Side-chain swaps in a minibinder for glucose-6-phosphate isomerase

The target is glucose-6-phosphate isomerase from Fructobacillus.

Target sequence: MSEESNRIARDIYKLVEPLWKKQRNTLYELRVVMPKFQHGINVFFEWNKLGKSTTSRAIKSYKAIEKDEVLEAVEFLKKEYNLTVKIYD

Starting binder sequence: SPEAESERRIRTARDELAGKSAAEIIDQARRVVKPLARDAGARFRVRRKGDLIVVTVRLRGRTWTFEQLVN

Here is the predicted structure of the unmutated complex.
């Protein structure tokens, strides 16, 4: 991984880890939103308590030029920590 | 389902709040998220909780919440 991708992965994980309680009836997901008409990439951490609630915490925003590094970083987090990652565009 | 579509529209409007100032989040939540919630028959709230801006929509016993740390 590039130095930038490593930094992005660390930044995201630092903010996600305290929110990722790993509760039995809760689904956790890192959401990466890449809208065509916006110049940023938004990363959210979401937890869904089944049948009750869904909370989305804004984690970090990145410039469009950082797209490849963000994608590499979140793929690393998926593999290293078994974190569910969904890409939205 | 109509409920799933309403949830999706509200989620999209929430996602657009990200990265904004506290004042901008509150204003945009009231301008965009609140009418969508009202049209769906849902309760809407936006509040500052310490360093978090919290936007909540409640419909039929279910809650959707957006949070962002702000300065």
């Amino acid at each position: 991984m590039s130095e930038e991708s490593n930094r992005i992965a660390r930044d995201i994980y630092k903010l996600v880890e305290p929110l990722w309680k790993k509760q039995r009836n809760t689904l956790y997901e890192l959401r990466v939103v890449m809208p065509k008409f916006q110049h940023g990439i938004n990363v959210f951490f979401e937890w869904n308590k089944l049948g009750k609630s869904t909370t989305s915490r804004a984690i970090k925003s990145y410039k469009a030029i950082e797209k490849d590094e963000v994608l590499e970083a979140v793929e690393f987090l998926k593999k290293e920590y078994n974190l569910t990652v969904k890409i939205y565009d | 389902s109509p409920e799933a579509e309403s949830e999706r529209r509200i989620r999209t409007a929430r996602d657009e709040l990200a990265g904004k100032s506290a004042a901008e989040i509150i204003d945009q939540a009231r301008r965009v998220v609140k009418p969508l919630a009202r049209d769906a028959g849902a309760r809407f709230r936006v509040r500052r909780k310490g360093d978090l801006i919290v936007v909540t929509v409640r419909l039929r016993g279910r809650t959707w919440t957006f949070e962002q740390l702000v300065n």

Every structure and binding effect described here is computed, not measured.

1. Problem: The starting binder is the first template, the design on which swaps are made. Its Arg11, in helix 1, forms a salt bridge with target Glu46 and lies against target Arg31. In strand 3, its Phe66 touches target Phe44 and Ala58, and its Glu67 forms a salt bridge with target Arg57. Is predicted binding up, down or flat after R11Q+F66I+E67Y? Solution: Far down. No reliable bound arrangement emerges. Removing two salt bridges is a plausible cause, but this design cannot divide the blame among its swaps.

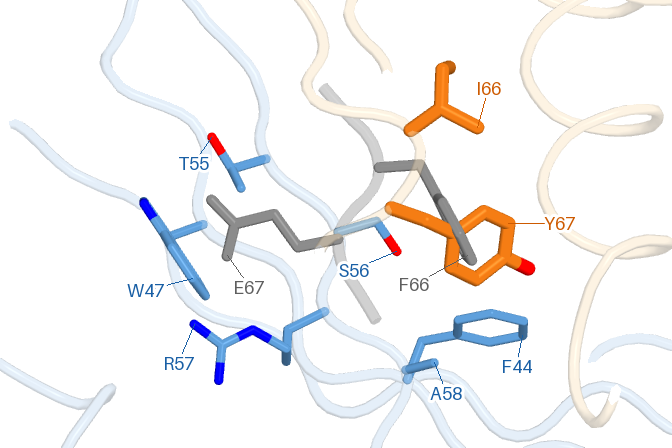
E67Y and F66I overlaid on the template's pose near target Phe44, Trp47 and Thr55 to Ala58, with old side chains gray, new ones orange and target residues blue. Dashes in these pictures mark polar contacts in a single prediction; the text counts only contacts that most of the models share.

2. Problem: Besides pairing with target Arg57, binder Glu67 rests against target Thr55 and makes backbone hydrogen bonds to target Ser56 and Ala58. Is E67Y alone predicted to give a stronger binder than the template, or a weaker one? Solution: A much weaker one. This swap is enough to leave the binder without a convincing placement. Tyrosine has the same backbone groups, so the likely trouble is its side chain, a bulky neutral ring where a carboxylate complemented the arginine.

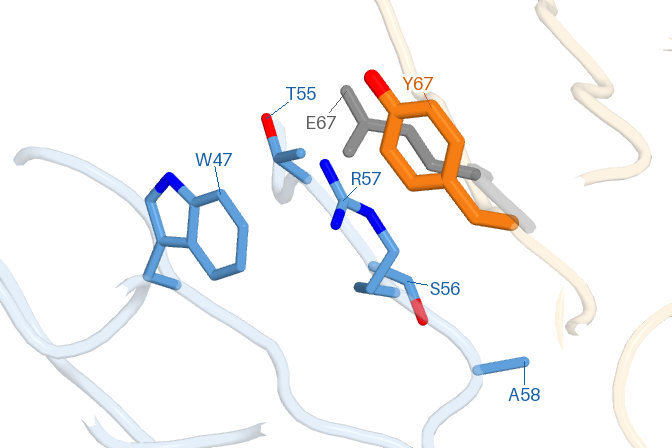
E67Y beside target Trp47 and Thr55 to Ala58.

3. Problem: Binder Phe66 lays its ring against target Phe44 and Ala58. Would you expect F66W to weaken or strengthen the binder's grip? Solution: It greatly weakens the predicted grip. Trp66 keeps both partners and adds target Ser56, while binder Trp64 gains contact with target Thr54. These added contacts do not explain the loss, though the larger ring may fit awkwardly beside the paired strands.

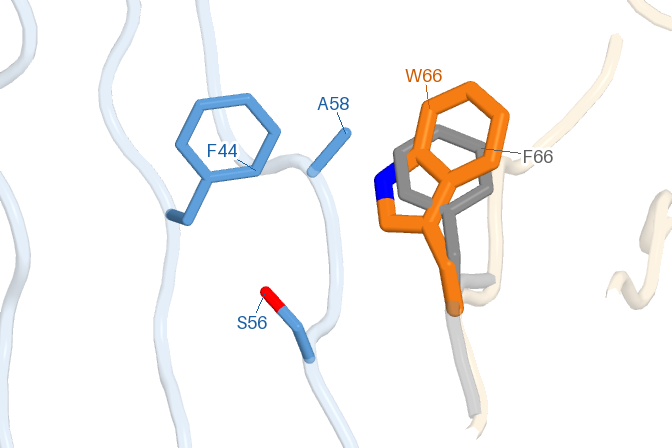
F66W with target Phe44, Ser56 and Ala58.

4. Problem: Binder Asp15, in helix 1, forms a salt bridge with target Arg31 and touches target Phe44. The binder's loop residue Gly61 grazes target Lys52, and its Leu69, in strand 3, grazes target Arg57. State how D15L+G61Y+L69W alters the modelled interaction. Solution: It is sharply diminished, and no dependable complex is found. Leucine cannot replace the charge of Asp15, which may matter, but either new aromatic ring could also crowd the edge of the interface.

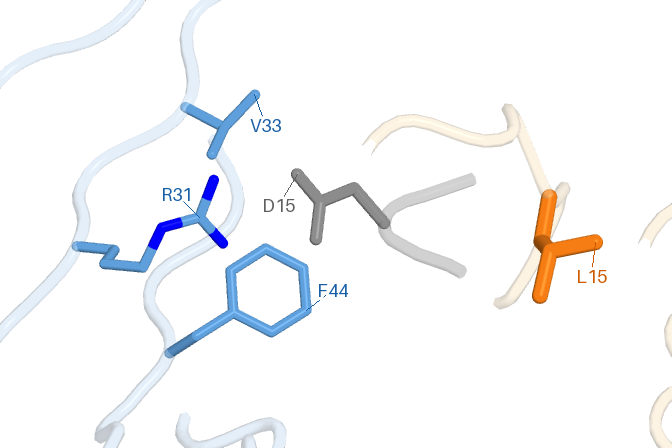
D15L overlaid on the template's pose, with target Arg31, Val33 and Phe44.

5. Problem: Binder Arg11 pairs with target Glu46, and binder Leu52, in strand 2, leans on target Arg57. Binder Thr65, in strand 3, touches target Thr55 and shares backbone hydrogen bonds with target Thr54 and Ser56. Up, down or flat: computed binding after R11N+L52D+T65Q? Solution: Far down, with a placement too uncertain to read contacts from. Possible causes include losing the salt bridge, the nonpolar leucine surface, or the branched threonine that suits a strand. None is tested separately.

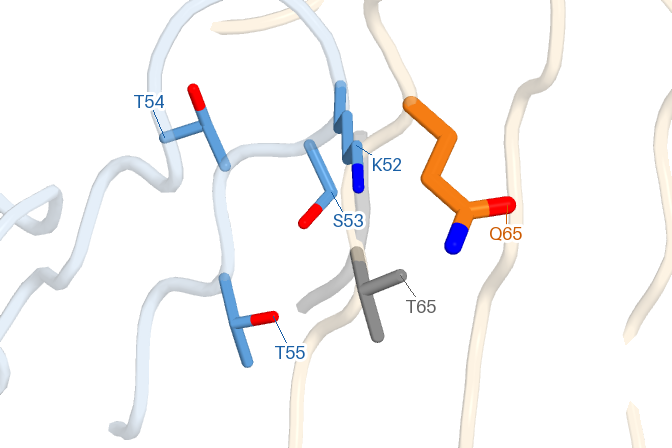
T65Q overlaid on the template's pose, with target Lys52 to Thr55.

6. Problem: Binder Gln68, in strand 3, contacts target Ala58. Which better describes the Q68W design in the prediction, stronger than the template or weaker? Solution: Neither; it is predicted to bind about equally, and the template stays. Trp68 still meets Ala58. Binder Arg14 now touches target Phe44 and hydrogen bonds to target Ser56, but approaches the like charge of target Arg31. Meanwhile, binder Phe66 loses both its partners. The gains and losses may cancel.

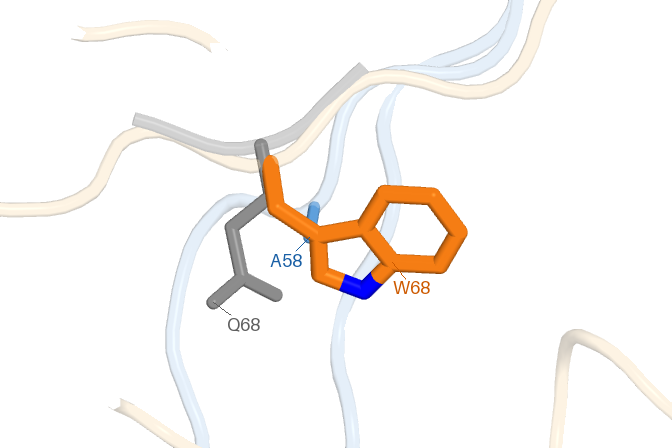
Q68W next to target Ala58.

7. Problem: Binder Val54 sits in strand 2 and makes no lasting contact with the target. Does V54A weaken or strengthen the predicted grip? Solution: It strengthens it, and this design becomes the template. Ala54 has no regular target partner either, so contacts do not explain the gain. A smaller side chain might let the binder's own structure settle differently behind the binding surface.

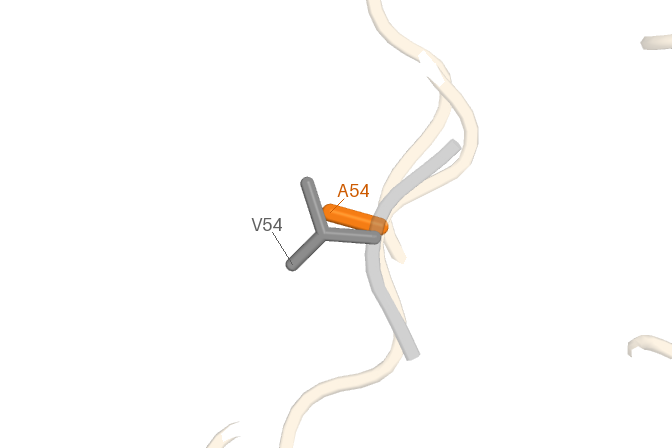
V54A, with no target residue near enough to draw.

8. Problem: Binder Leu52 rests on target Arg57. In strand 3, binder Arg62 brushes target Gly51 and Lys52, and binder Phe66 meets target Phe44 and Ala58. State how L52A+R62F+F66I alters the computed interaction. Solution: It is greatly diminished, leaving no trustworthy binding geometry. Trimming Leu52 and Phe66 may remove useful nonpolar surface. Both designs containing F66I fare badly, but each has other swaps, so isoleucine cannot be singled out.

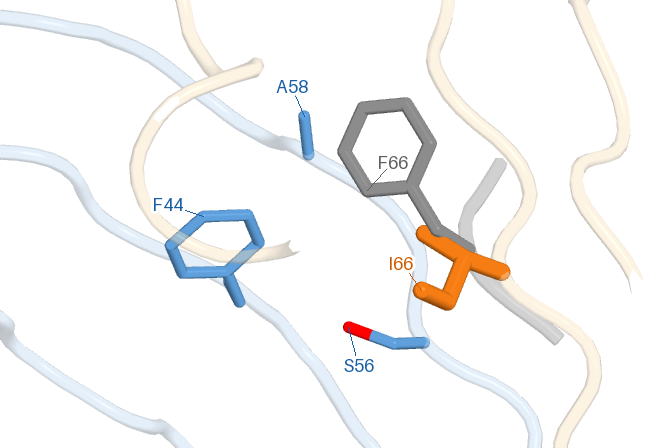
F66I with target Phe44, Ser56 and Ala58.

9. Problem: Binder Gly19 lies in a loop and only skims target Ser61. Is predicted binding up, down or flat after G19F? Solution: Up, and G19F joins V54A in the template. Phe19 reaches target Asn42, Ala58, Ile59, Lys60 and Ser61, while binder Ala18 gives up its contact with Asn42. The ring probably covers surface that glycine, with no side chain, leaves exposed. Even polar residues offer carbon atoms for a ring to lie against.

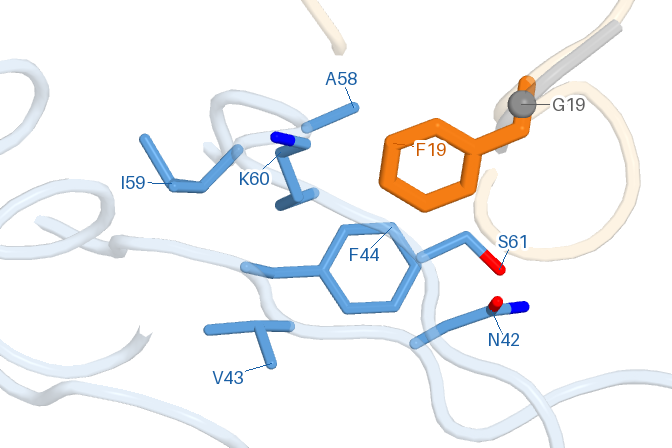
G19F among target Asn42 to Phe44 and Ala58 to Ser61.

10. Problem: Binder Arg47, in strand 1, has no consistent target partner. Is the R47E design expected to be a stronger binder than the template, or a weaker one? Solution: Neither; predicted binding is about equal, and the swap is not kept. Glu47 also stays out of the interface, which probably explains why reversing the charge matters so little.

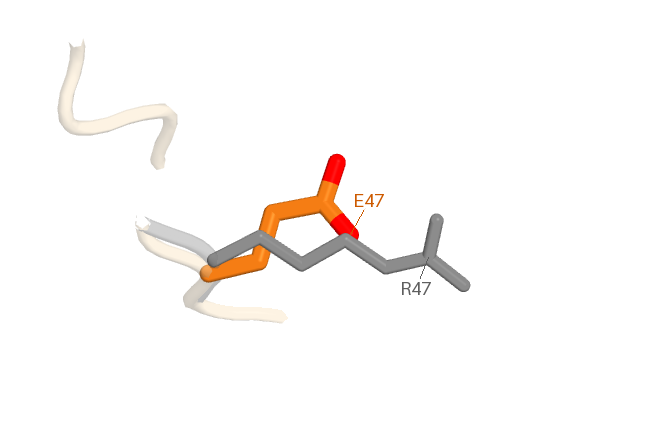
R47E, with no target residue within drawing range.

11. Problem: Binder Lys49, also in strand 1, makes no persistent target contact. Does K49D weaken or strengthen the modelled grip? Solution: Neither; it is essentially unchanged, and the template stays. Asp49 finds no partner on the target, suggesting that charge here has little influence by itself.

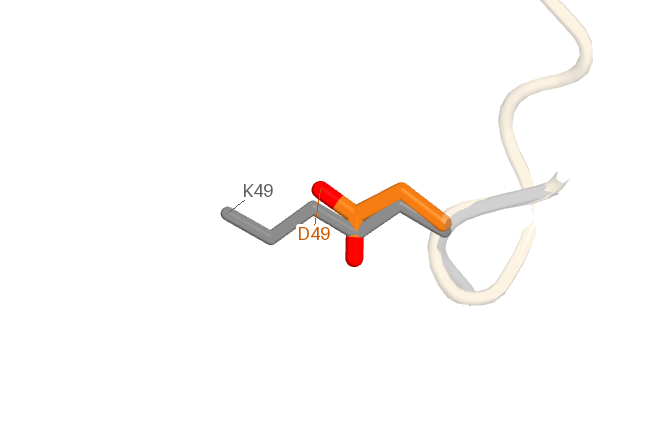
K49D, with no target residue close enough to show.

12. Problem: Binder Ala42 occupies a loop and does not regularly touch the target. State how A42G alters the predicted interaction. Solution: It leaves it about the same, and the template is unchanged. Gly42 adds no contact. Glycine allows more backbone freedom, which this loop appears to tolerate.

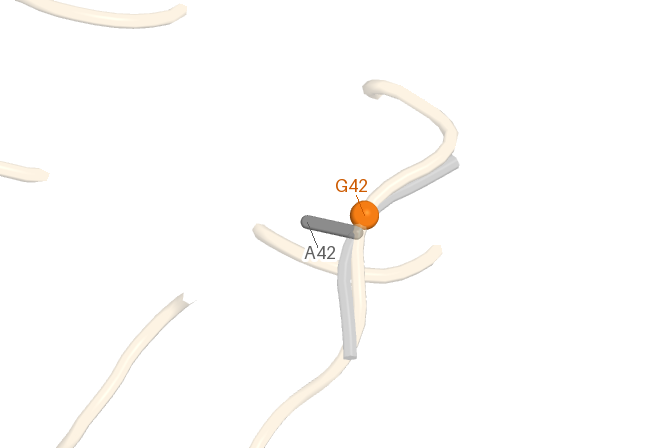
A42G, with no target residue near enough to appear.

13. Problem: Binder Thr63, in strand 3, makes backbone hydrogen bonds with target Lys52 and Thr54. Up, down or flat: computed binding after T63Q? Solution: Flat, so the template keeps threonine. Gln63 makes the same bonds. Because they join backbone to backbone, they can plausibly survive a change to another side chain that is comfortable in a strand.

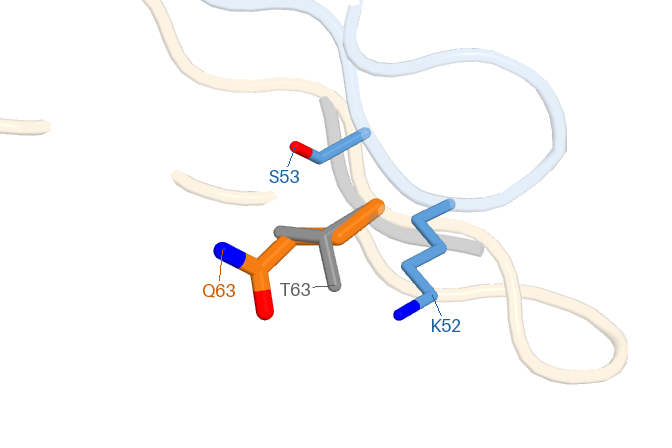
T63Q beside target Lys52 and Ser53.

14. Problem: Binder Leu69, in strand 3, has only a glancing contact with target Arg57. Is L69Q predicted to make a stronger binder or a weaker one? Solution: Neither, and the swap is left behind. Gln69 touches Arg57 just as lightly. A polar residue serves about as well as leucine, suggesting that little nonpolar surface is buried here.

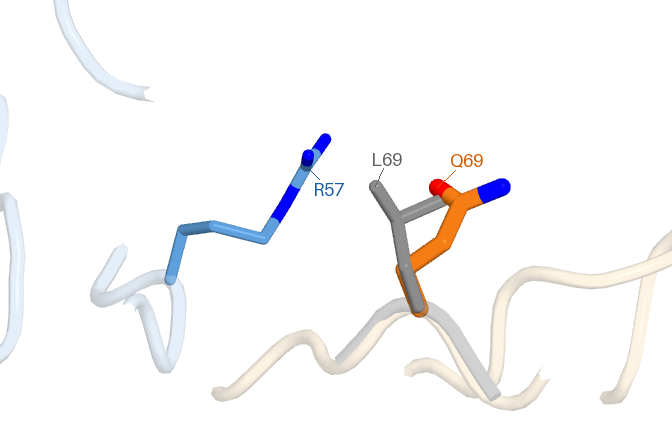
L69Q near target Arg57.

15. Problem: In the current template, Asp15 pairs with target Arg31 and touches target Phe44, Gly61 skims target Lys52, and Phe66 contacts target Ala58. Would D15W+G61Q+F66Y weaken or strengthen the predicted grip? Solution: It weakens it. Trp15 keeps the Phe44 contact but loses the salt bridge, and Gln61 only brushes target Gly51 and Lys52. Tyr66 retains Ala58, and both it and binder Phe19 gain contact with Phe44. Extra aromatic contact may fail to repay the lost charge pair, although no swap is isolated.

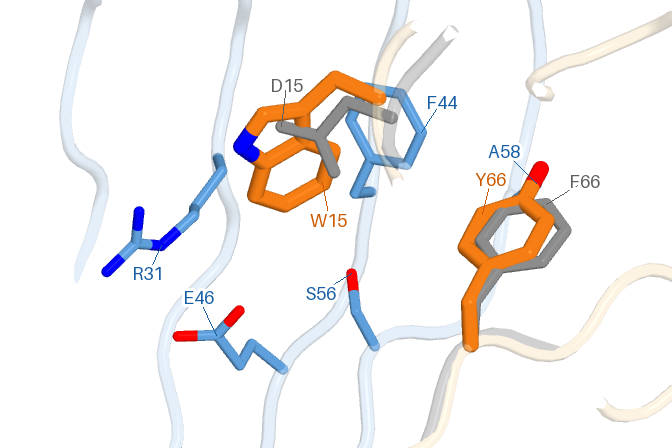
D15W and F66Y with target Arg31, Phe44, Glu46, Ser56 and Ala58.

16. Problem: The template's Arg14 in helix 1, Ala42 in a loop and Lys49 in strand 1 all lack stable target contacts. State how R14Q+A42G+K49D alters the modelled interaction. Solution: It is enhanced, and all three swaps enter the template. None of the new residues engages the target, but binder Arg62 now settles against target Lys52, and binder Trp64 against target Thr54. Since A42G and K49D are each neutral alone, the gain may come from R14Q or from the combination. Removing a positive charge in the neighbourhood of target Arg31 could help, but that is conjecture.

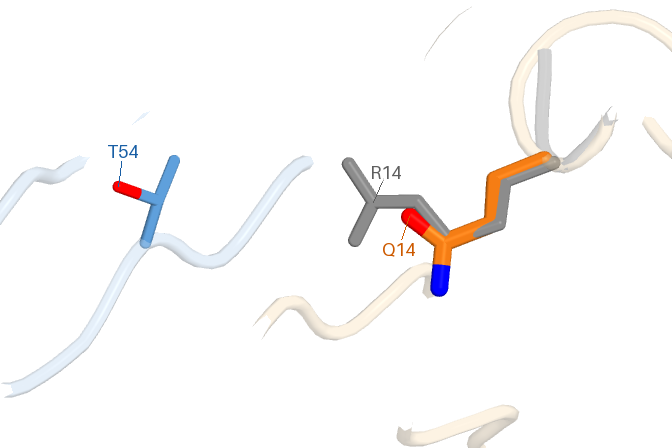
R14Q with target Thr54.

17. Problem: Binder Glu16, in helix 1, has no sustained contact with the target. Is predicted binding up, down or flat after E16M? Solution: Flat, and the swap is not adopted. Met16 gains no partner. Consecutive helix residues point in different directions, so this one probably misses the surface that binder Asp15 reaches.

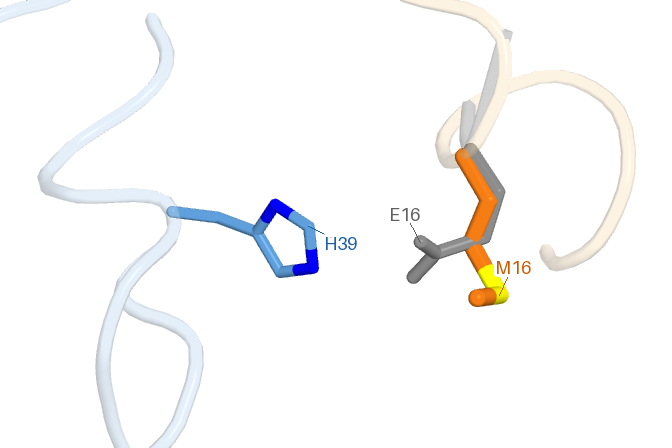
E16M with target His39.

The best overall is design 16, which carries R14Q+G19F+A42G+K49D+V54A. It is predicted to bind far better than the starting binder, and its interface is modelled with confidence.

Final binder sequence: SPEAESERRIRTAQDELAFKSAAEIIDQARRVVKPLARDAGGRFRVRRDGDLIAVTVRLRGRTWTFEQLVN

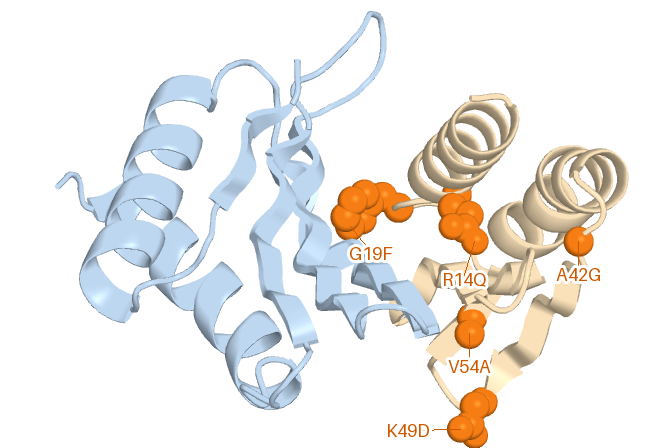
The whole final complex, with the target pale blue, the binder pale orange and side chains that differ from the start as orange spheres.

The predictions favor a binder whose strand 3 pairs with the target strand running from Lys52 to Ala58, through the backbones of binder residues 63, 65 and 67. Position 63 accepts threonine or glutamine. At 67, glutamate facing target Arg57 is strongly preferred to tyrosine, and at 66, phenylalanine is strongly preferred to tryptophan. Binder Leu52, Arg62, Trp64 and Gln68 add contacts along the same target strand.

In helix 1, the favored designs keep a positive Arg11 for target Glu46 and a negative Asp15 for target Arg31, though these are only ever replaced alongside other residues. Binder Asp15 and Ala18 also lie against target Phe44. The clearest gain in direct contact comes from an aromatic ring at binder position 19, covering target Asn42 and Ala58 to Ser61. Outside the contact surface, the predictions favor a small alanine at binder position 54, and Gln14 together with Gly42 and Asp49. They argue against trading salt bridges for uncharged bulk, and against assuming that more contacts mean tighter predicted binding.